# Reading a minibinder's interface with a GIY-YIG nuclease family protein

The surface this minibinder covers is mostly loops: a glycine-rich stretch around a proline, a patch of histidine and tryptophan, and a serine beside an aspartate, with arginines nearby. It belongs to a GIY-YIG nuclease family protein from Alphaproteobacteria.

Target sequence: MSQHSSLWFIVAVDNHLGTKHRMNAIRVTAATLDRIGNARGAYVLVLHLPEPVAVILPGKAAAQLSAGWYFYAGNAHGPGGMASRLKRHMRREKKIHWHIDRLTTKADKVMAFAHEGGDECTLVARLLASGGYHIPLPGFGSSDCPTCQSHLLATSAQIPENGPTHLPIQA

Starting binder, 63 residues: QRFKKFENMTDEELKAELRKFRDVKESVLNKFTRADLIYMLGQAPDPEGRDMILDDIDYVANQ

The two are predicted to dock like this:
């Protein structure tokens, strides 16, 4: 009996169970929000900025987010669920009230990955652990999480023109 | 800390706290579970949390 056989079985079982256990992510756009019903949980909002956007966080100097793809983690555990929250994020015509509104109102592509029962801080940690993501602006959207430096991430990786089809969250 | 404060309130006290954000009919307030009220109120006081509360109230009011 070879050690490769035993190790391969352990790794395959863990990857299969881990992947399947975490494959409850649902990719949605504004047109497909009905796919998540009124499910509650956490999400990653994915958006593309065709031009730079200025952001001012409380107590900090103005910063500029360059054009590119951004990933914003949030949660919706109230009765409106993730669909109601994502519907508001995906609406282009809205008052600018949240920091993320400065991005979503300027984005030319918006989608999201919804994780029923999920935790937004866990989603951030997994994206950062995957190795392809970084924090462009510390302190953005992290007031509800004591451990995250930011809930807004950017990537240096190439993203398809119409956005990712999956995120490396199960990794 | 904030969630513990609300966990010690009665349902009527929680509804009264929610009305501080938007004055709504009792019939709307009665649609929220106790867990919903505690979660929603715990998101304040920052502006994003306040908007989340108002959004959930509007969602329930339109159901």
């Amino acid at each position: 009996m070879s050690q490769h056989s035993s190790l391969w079985f352990i790794v395959a079982v863990d990857n299969h169970l881990g992947t399947k256990h975490r494959m409850n992510a649902i990719r949605v756009t504004a047109a497909t929000l009905d796919r998540i019903g009124n499910a509650r949980g956490a999400y990653v909002l994915v958006l593309h900025l065709p031009e730079p956007v200025a952001v001012i966080l409380p107590g900090k100097a103005a910063a500029q987010l360059s054009a590119g793809w951004y990933f914003y983690a949030g949660n919706a555990h109230g009765p409106g669920g993730m669909a109601s929250r994502l519907k508001r994020h995906m609406r282009r015509e809205k008052k600018i009230h949240w920091h993320i509104d400065r991005l979503t109102t300027k984005a030319d592509k918006v989608m999201a990955f919804a994780h029923e029962g999920g935790d937004e801080c866990t989603l951030v940690a997994r994206l950062l652990a995957s190795g392809g993501y970084h924090i462009p602006l510390p302190g953005f959207g992290s007031s509800d999480c004591p451990t995250c430096q930011s809930h807004l991430l950017a990537t240096s990786a190439q993203i398809p023109e119409n956005g990712p089809t999956h995120l490396p969250i199960q990794a | 800390q904030r969630f513990k404060k609300f966990e010690n309130m009665t349902d009527e006290e929680l509804k009264a706290e929610l009305r501080k954000f938007r004055d709504v009919k009792e019939s709307v307030l009665n649609k929220f579970t106790r867990a919903d009220l505690i979660y929603m109120l715990g998101q304040a006081p920052d502006p994003e949390g306040r908007d989340m509360i108002l959004d959930d109230i509007d969602y329930v009011a339109n159901q």

Every structure and binding outcome here is a computed prediction, with no laboratory measurement behind it. Each step mutates the current lead, the best design so far, and is judged against it.

## Helices 4 and 5 and the loop between them

Q: Binder loop residue E48 rests against target W98, while binder D51 in helix 5 hydrogen-bonds to target H97 and W98. If I order E48P+D51L, should I expect better or worse binding?

A: Worse; predicted binding drops. P48 only grazes W98, and L51 keeps the packing without the hydrogen bonds. Either loss could be responsible.

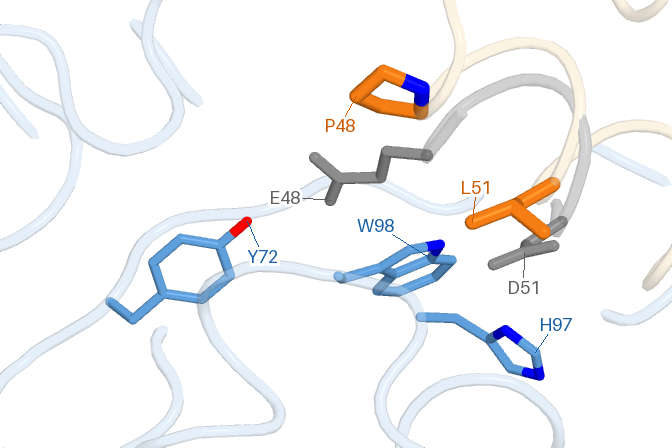
E48P+D51L near target Y72, H97 and W98, with old side chains gray, new ones orange and target residues blue. Only one of the repeated predictions is pictured each time, with dashes for its possible hydrogen bonds; the discussion ignores those that don't recur across predictions.

Q: Binder D56, in helix 5, lies against target G78 and P79 and hydrogen-bonds to the G80 backbone. Which way does affinity move with D56N?

A: Downward, in the prediction, and the binder's placement becomes uncertain. Asparagine has nearly the same shape as aspartate, so the charged carboxylate probably matters.

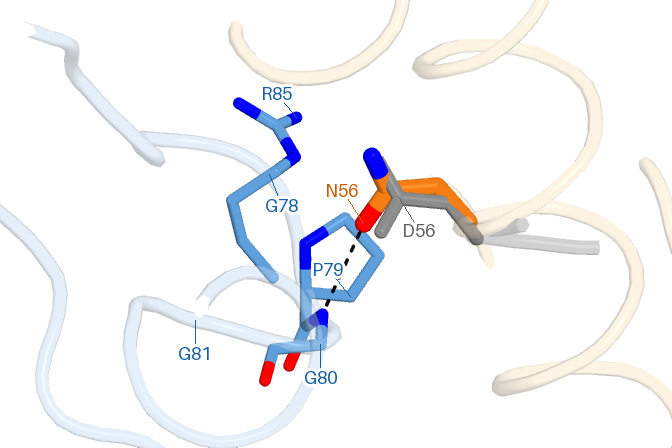
D56N beside target G78, P79, G80, G81 and R85.

Q: Binder D36, in helix 4, forms a salt bridge with target R40 and touches P79. Could you say whether D36K is favorable?

A: No, it is predicted to be strongly unfavorable. No reliable bound arrangement emerges. Lysine likely turns an attraction to R40 into a repulsion.

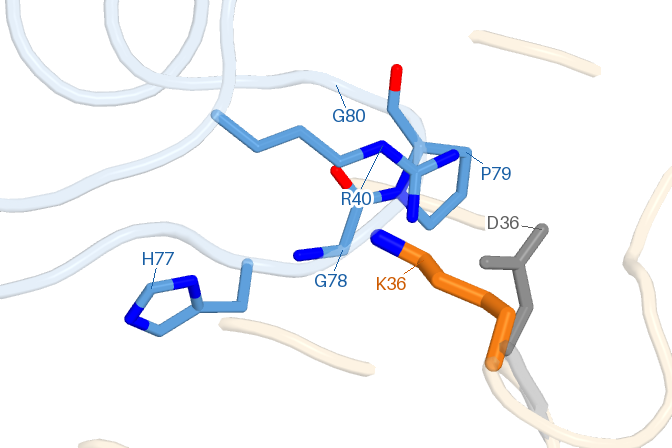
D36K overlaid on the earlier pose, near target R40 and P79.

Q: Binder Y39, also in helix 4, packs against target H77 and G78 and hydrogen-bonds to N75 and the H77 backbone. Tighter or looser after Y39F?

A: Much looser, as modelled, with no dependable pose. Only the hydroxyl is removed, which suggests that its hydrogen bonds help seat this lead.

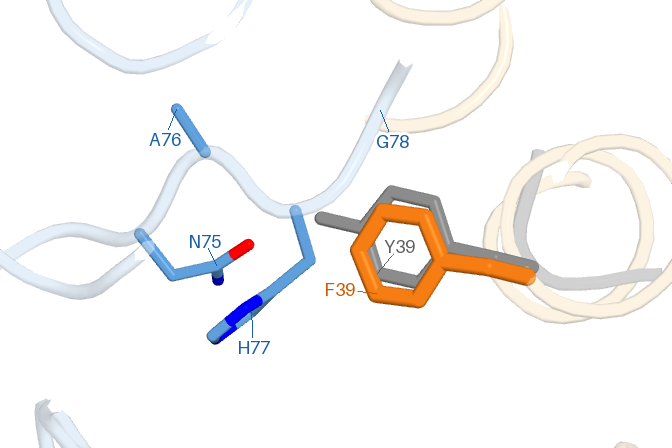
Y39F beside target N75, A76, H77 and G78.

Q: Binder D36 pairs with target R40, whereas the binder's loop residue D46 sits near a like charge, target D144. Does D36Y+D46S leave binding better or worse?

A: Far worse, by prediction. The new contacts cannot be assigned. Losing the R40 salt bridge is a plausible cause, as with D36K, though the effect of D46S is not separated out.

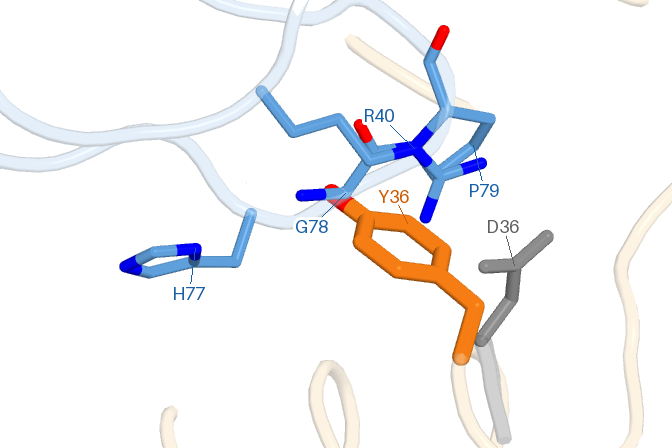
D36Y overlaid on the earlier pose, near target R40, H77 and P79.

Q: Binder Y39 meets target N75, H77 and G78, and binder E48 meets target W98. Would ordering Y39E+E48N give me a better or worse binder?

A: Worse; computed binding drops sharply, leaving no trustworthy pose. Glutamate is polar but probably cannot replace a hydroxyl-bearing ring lying against the target loop. E48N may add to the loss.

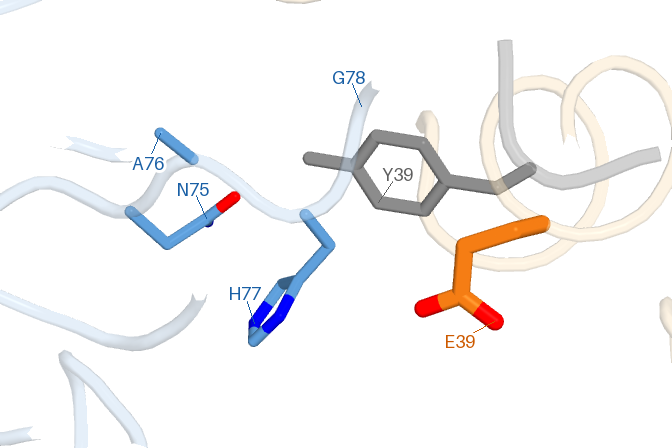
Y39E beside target N75, H77 and G78.

## Around the target's tryptophan

Q: Binder E48 leans on target W98, and binder D55 in helix 5 just brushes target R88. Where does affinity go with E48I+D55N?

A: Downward, according to the model. I48 packs against target R88 and W98, N55 hydrogen-bonds to target S84, and binder Q43 bonds to target R85. However, binder D51 loses its hold on W98. Removing two acids near arginines may outweigh the gains.

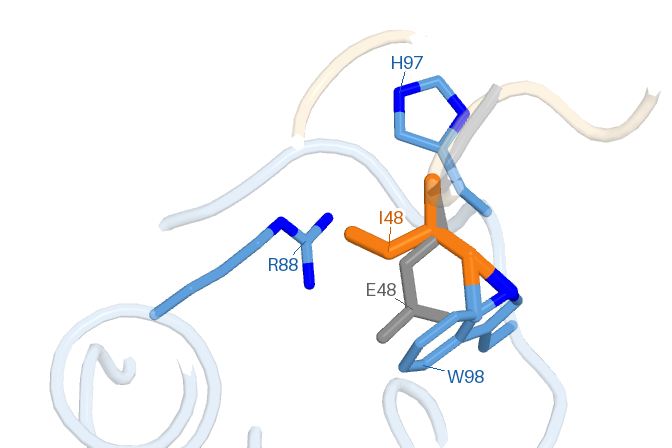
E48I near target R88, H97 and W98, with the old binder overlaid on the new pose.

Q: Taking binder E48 and its contact with target W98 alone, is E48Q a favorable mutation?

A: No, the prediction is unfavorable. Q48 makes no lasting contact with the target. Since the size barely changes, the negative charge may help position this loop.

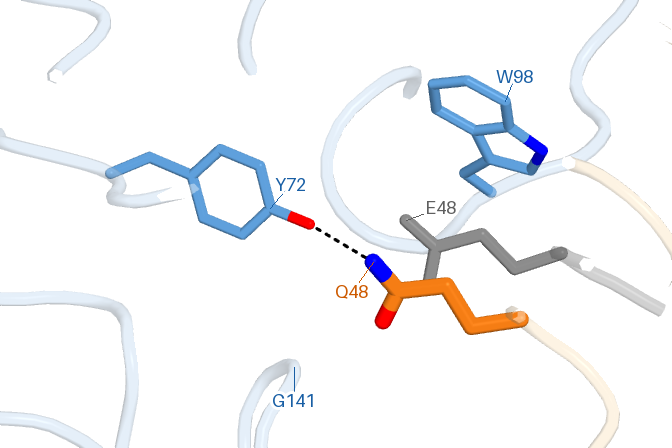
E48Q with target Y72, W98 and G141.

Q: Binder R50, in helix 5, has no stable contact with the target. Is binding tighter or looser after R50D?

A: Looser, as computed. D50 grazes target H97, the backbone of binder E48 bonds to target W98, and binder D51 trades its W98 hydrogen bond for packing and a salt bridge with target R88. The cost may be indirect, arising from rearranged neighbors.

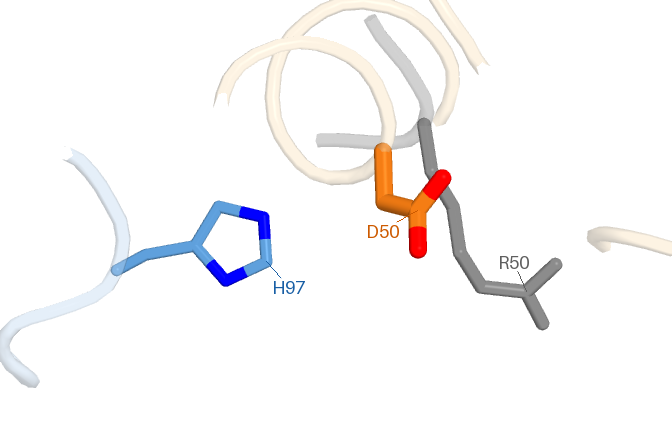
R50D beside target H97.

Q: Binder D51 bonds to target H97 and W98, and binder D56 to the backbone of target G80. Does D51Y+D56H leave binding better or worse than in the current lead?

A: Far worse, in the prediction, and the binder cannot be placed reliably. Two rings may crowd sites that suit acids, though their separate effects are unknown.

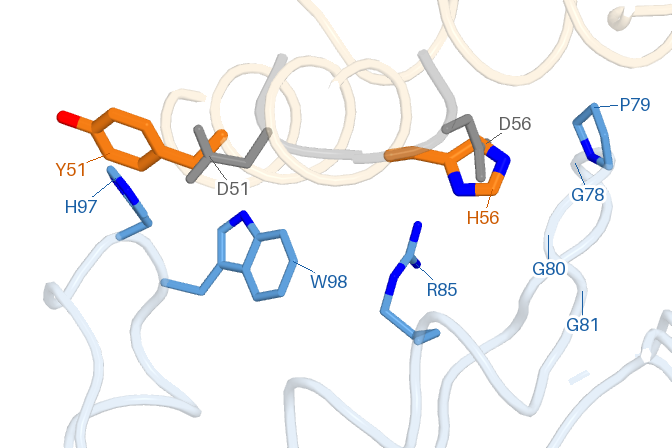
D51Y+D56H near target P79, G80, R85, H97 and W98.

Q: Binder M52, in helix 5, packs against target R85 and W98. If I order M52D, do I get better or worse binding?

A: Better; predicted binding improves, and this becomes the current lead. D52 stays against R85 and adds a salt bridge to it. Binder P47 now touches W98, while binder D51 loses its bond and packing there. An acid plausibly suits the arginine better than neutral methionine does.

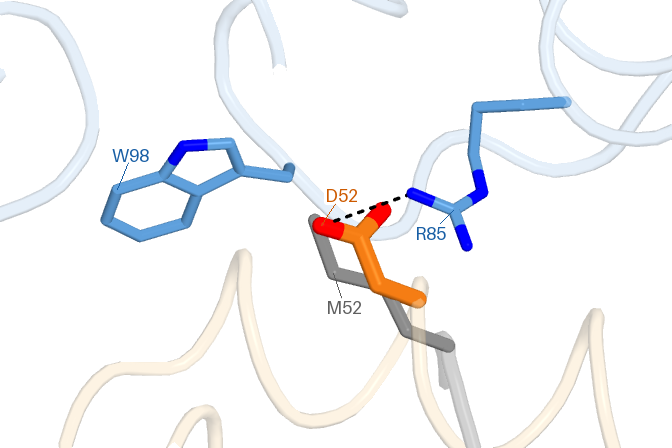
M52D with target R85 and W98.

Q: Binder D51 now touches and hydrogen-bonds to target H97, close to the like-charged target D101. Farther along helix 5, binder Y59 covers target P79 and G80. Which direction does affinity take with D51E+Y59S?

A: Upward, as modelled, and both mutations join the lead. E51 keeps the H97 bond and reaches target W98, while S59 touches G80 and hydrogen-bonds to target S84. Binder E48 gains packing and a backbone bond at target H99, and binder D52 bonds to W98. In exchange, binder Y39 and E48 lose bonds to target H77 and Y72 respectively, and binder P47 leaves W98. The longer acid, the smaller polar residue or both may improve the fit.

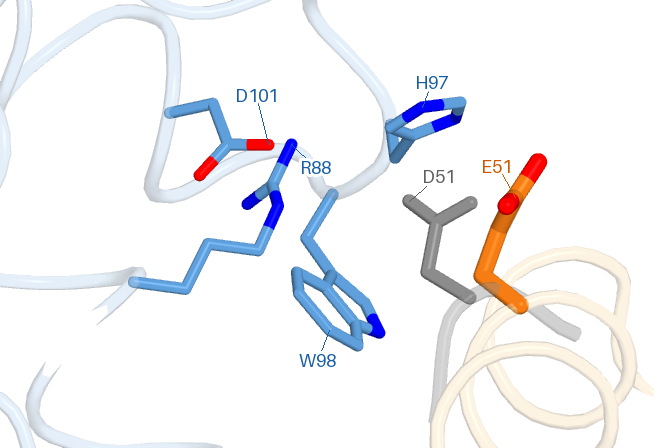
D51E near target R88, H97, W98 and D101.

## Across the interface, from target R40 to D144

Q: In the current lead, binder R2 in helix 1 forms a salt bridge with target D144, and binder D36 forms another with target R40. Would you call R2A+D36R favorable?

A: No, it is computed to be highly unfavorable, with no convincing pose. Both salt bridges lose a partner, and arginine probably repels R40. That fits the other replacements of D36, although R2A may contribute.

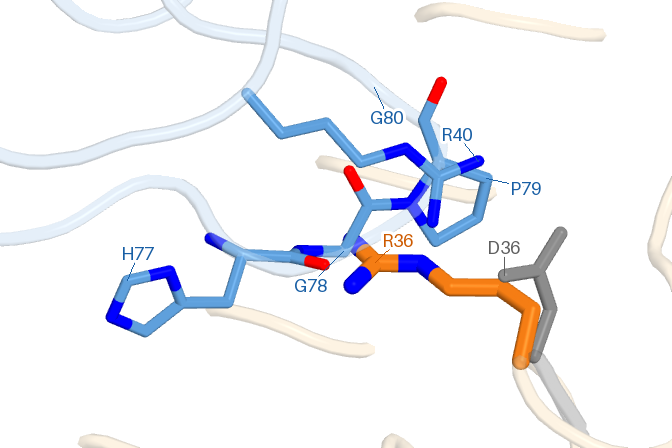
D36R overlaid on the earlier pose, near target R40, H77 and P79.

Q: Binder E48 sits against target W98 and H99 and hydrogen-bonds to the H99 backbone. Tighter or looser with E48F?

A: Looser, by prediction. F48 touches the same two residues, but its ring cannot make that bond. Binder D46, E51 and D52 also lose polar links to target S143, H97 and R85, respectively. Packing alone seems insufficient here.

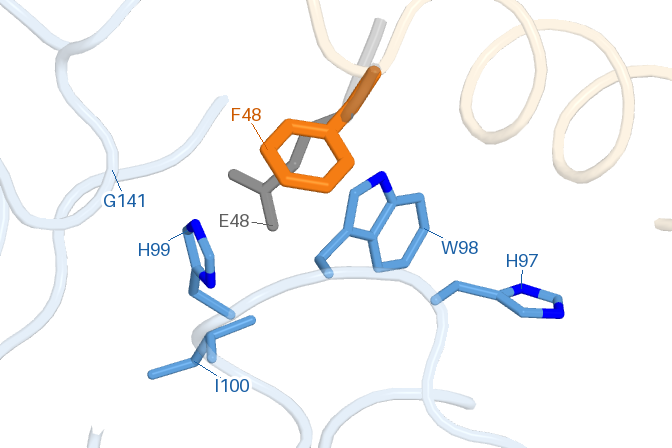
E48F beside target H97, W98 and H99.

Q: Binder Q43, in helix 4, only skims target D144, while binder E51 bonds to target H97 and lies against H97 and W98. Tell me, does Q43M+E51D leave binding better or worse?

A: Far worse, as modelled. M43 has no lasting contact, D51 keeps the packing without the H97 bond, and binder D46 loses its bond to target S143. The shorter acid may fit this lead less well, but these modest changes do not fully explain so large a drop.

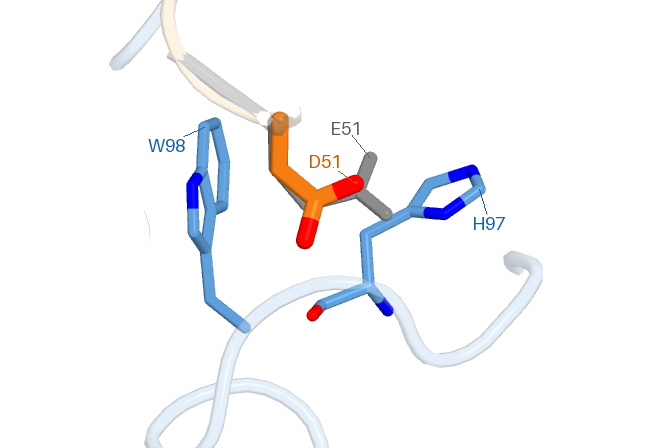
E51D with target H97 and W98.

Q: Binder F32, in a loop, and M40, in helix 4, both press against target P79. Would an order for F32P+M40Q bring better or worse binding?

A: Worse; predicted binding drops steeply, and the bound arrangement is unclear. The target's proline ring likely needs the nonpolar cover these side chains give. A new proline could also distort the binder's loop.

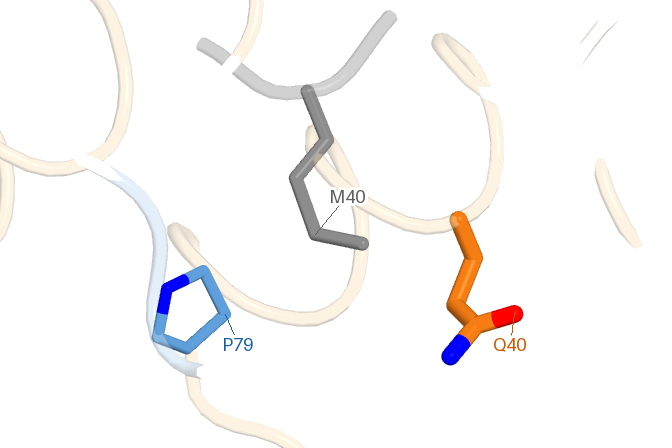
M40Q overlaid on the earlier pose, beside target P79.

Q: Binder F21, in helix 2, makes no persistent target contact. Binder D46 hydrogen-bonds to target S143 and sits near the negative D144. Which way does affinity move with F21I+D46K?

A: Upward, in the prediction, and both mutations are carried forward. I21 likewise stays out of the interface, while K46 lies against D144 and forms a salt bridge with it. Binder E51 loses its bond to target H97, and binder D52 its bridge to target R85. Turning repulsion into attraction is the likely benefit, though an effect of F21I cannot be excluded.

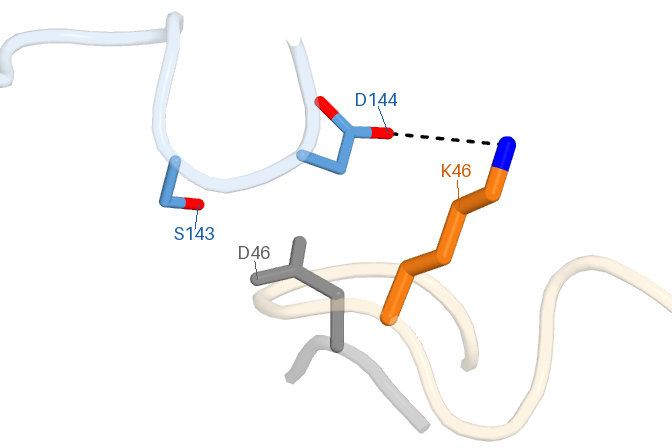
D46K beside target S143 and D144.

Q: Binder F32 covers target P79, and binder D55 now rests on target R85 and W98, with a salt bridge to R85. Could you say whether F32S+D55S is favorable?

A: No, it is predicted to be very unfavorable, and no dependable pose remains. The serines remove both a nonpolar surface and a charge, and either loss might unseat the binder.

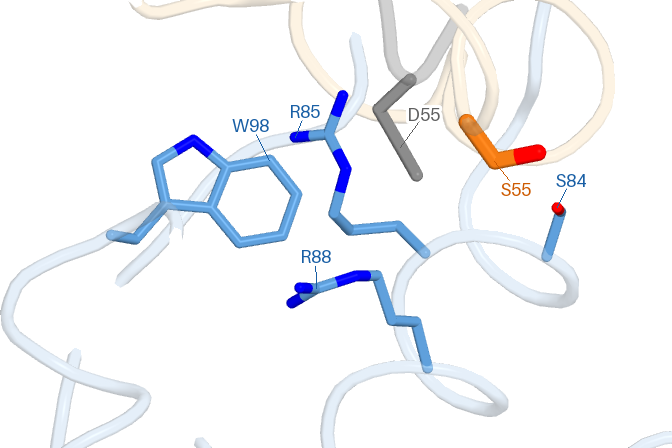
D55S overlaid on the earlier pose, near target S84, R85, R88 and W98.

Q: Binder E48 touches target W98 and H99 and bonds to the H99 backbone, while binder S59 touches target G80 and bonds to S84. Tighter or looser after E48Y+S59Y?

A: Much looser, as computed. Y48 keeps the packing and bonds to H99, though no longer to its backbone. Y59 spreads over target P79, G80 and S84 without the S84 bond. Binder D52 regains its bridge to target R85, but binder D56 loses its bond to the G80 backbone. The bulky rings may displace well-placed polar contacts.

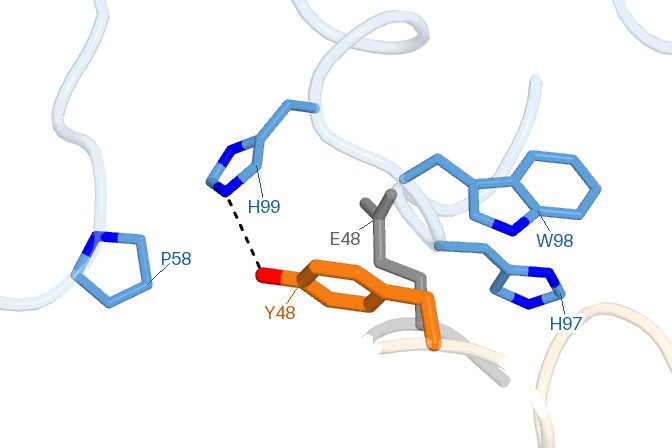
E48Y near target H97, W98 and H99.

## The whole interface

The best design carries F21I+D46K+D51E+M52D+Y59S. It is predicted to bind far better than the starting binder, and its interface is modelled with confidence.

Final binder: QRFKKFENMTDEELKAELRKIRDVKESVLNKFTRADLIYMLGQAPKPEGREDILDDIDSVANQ

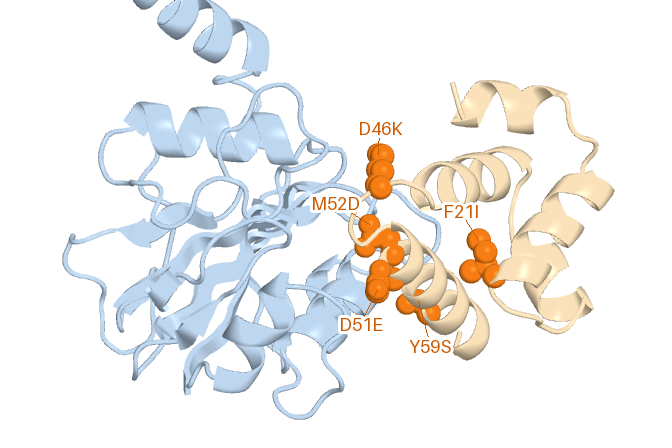
The final complex, with the target pale blue, the binder pale orange and side chains that differ from the start as orange spheres.

Around target P79, the predictions favor nonpolar cover, supplied by binder F32, M40 and the untested V60. Polar anchors flank it: binder D36 pairs with target R40, and binder D56 meets the target's G80 backbone and R85. Tyrosine is preferred at binder position 39, although in the final model it only packs against target H77 and G78.

Toward target R85 and the H97 to H99 loop, the predictions favor acids: glutamate at binder positions 48 and 51, and aspartate at 52 and 55. They also favor lysine at 46, facing target D144, and a small polar residue at 59, beside target S84. The evidence for positions 32, 40, 46, 51, 55 and 59 comes only from paired mutations.

The predictions argue against a positive charge at binder position 36, neutral amides in place of E48 or D56, aromatic rings at 48, an extra acid at 50, and stripping the nonpolar cover from target P79.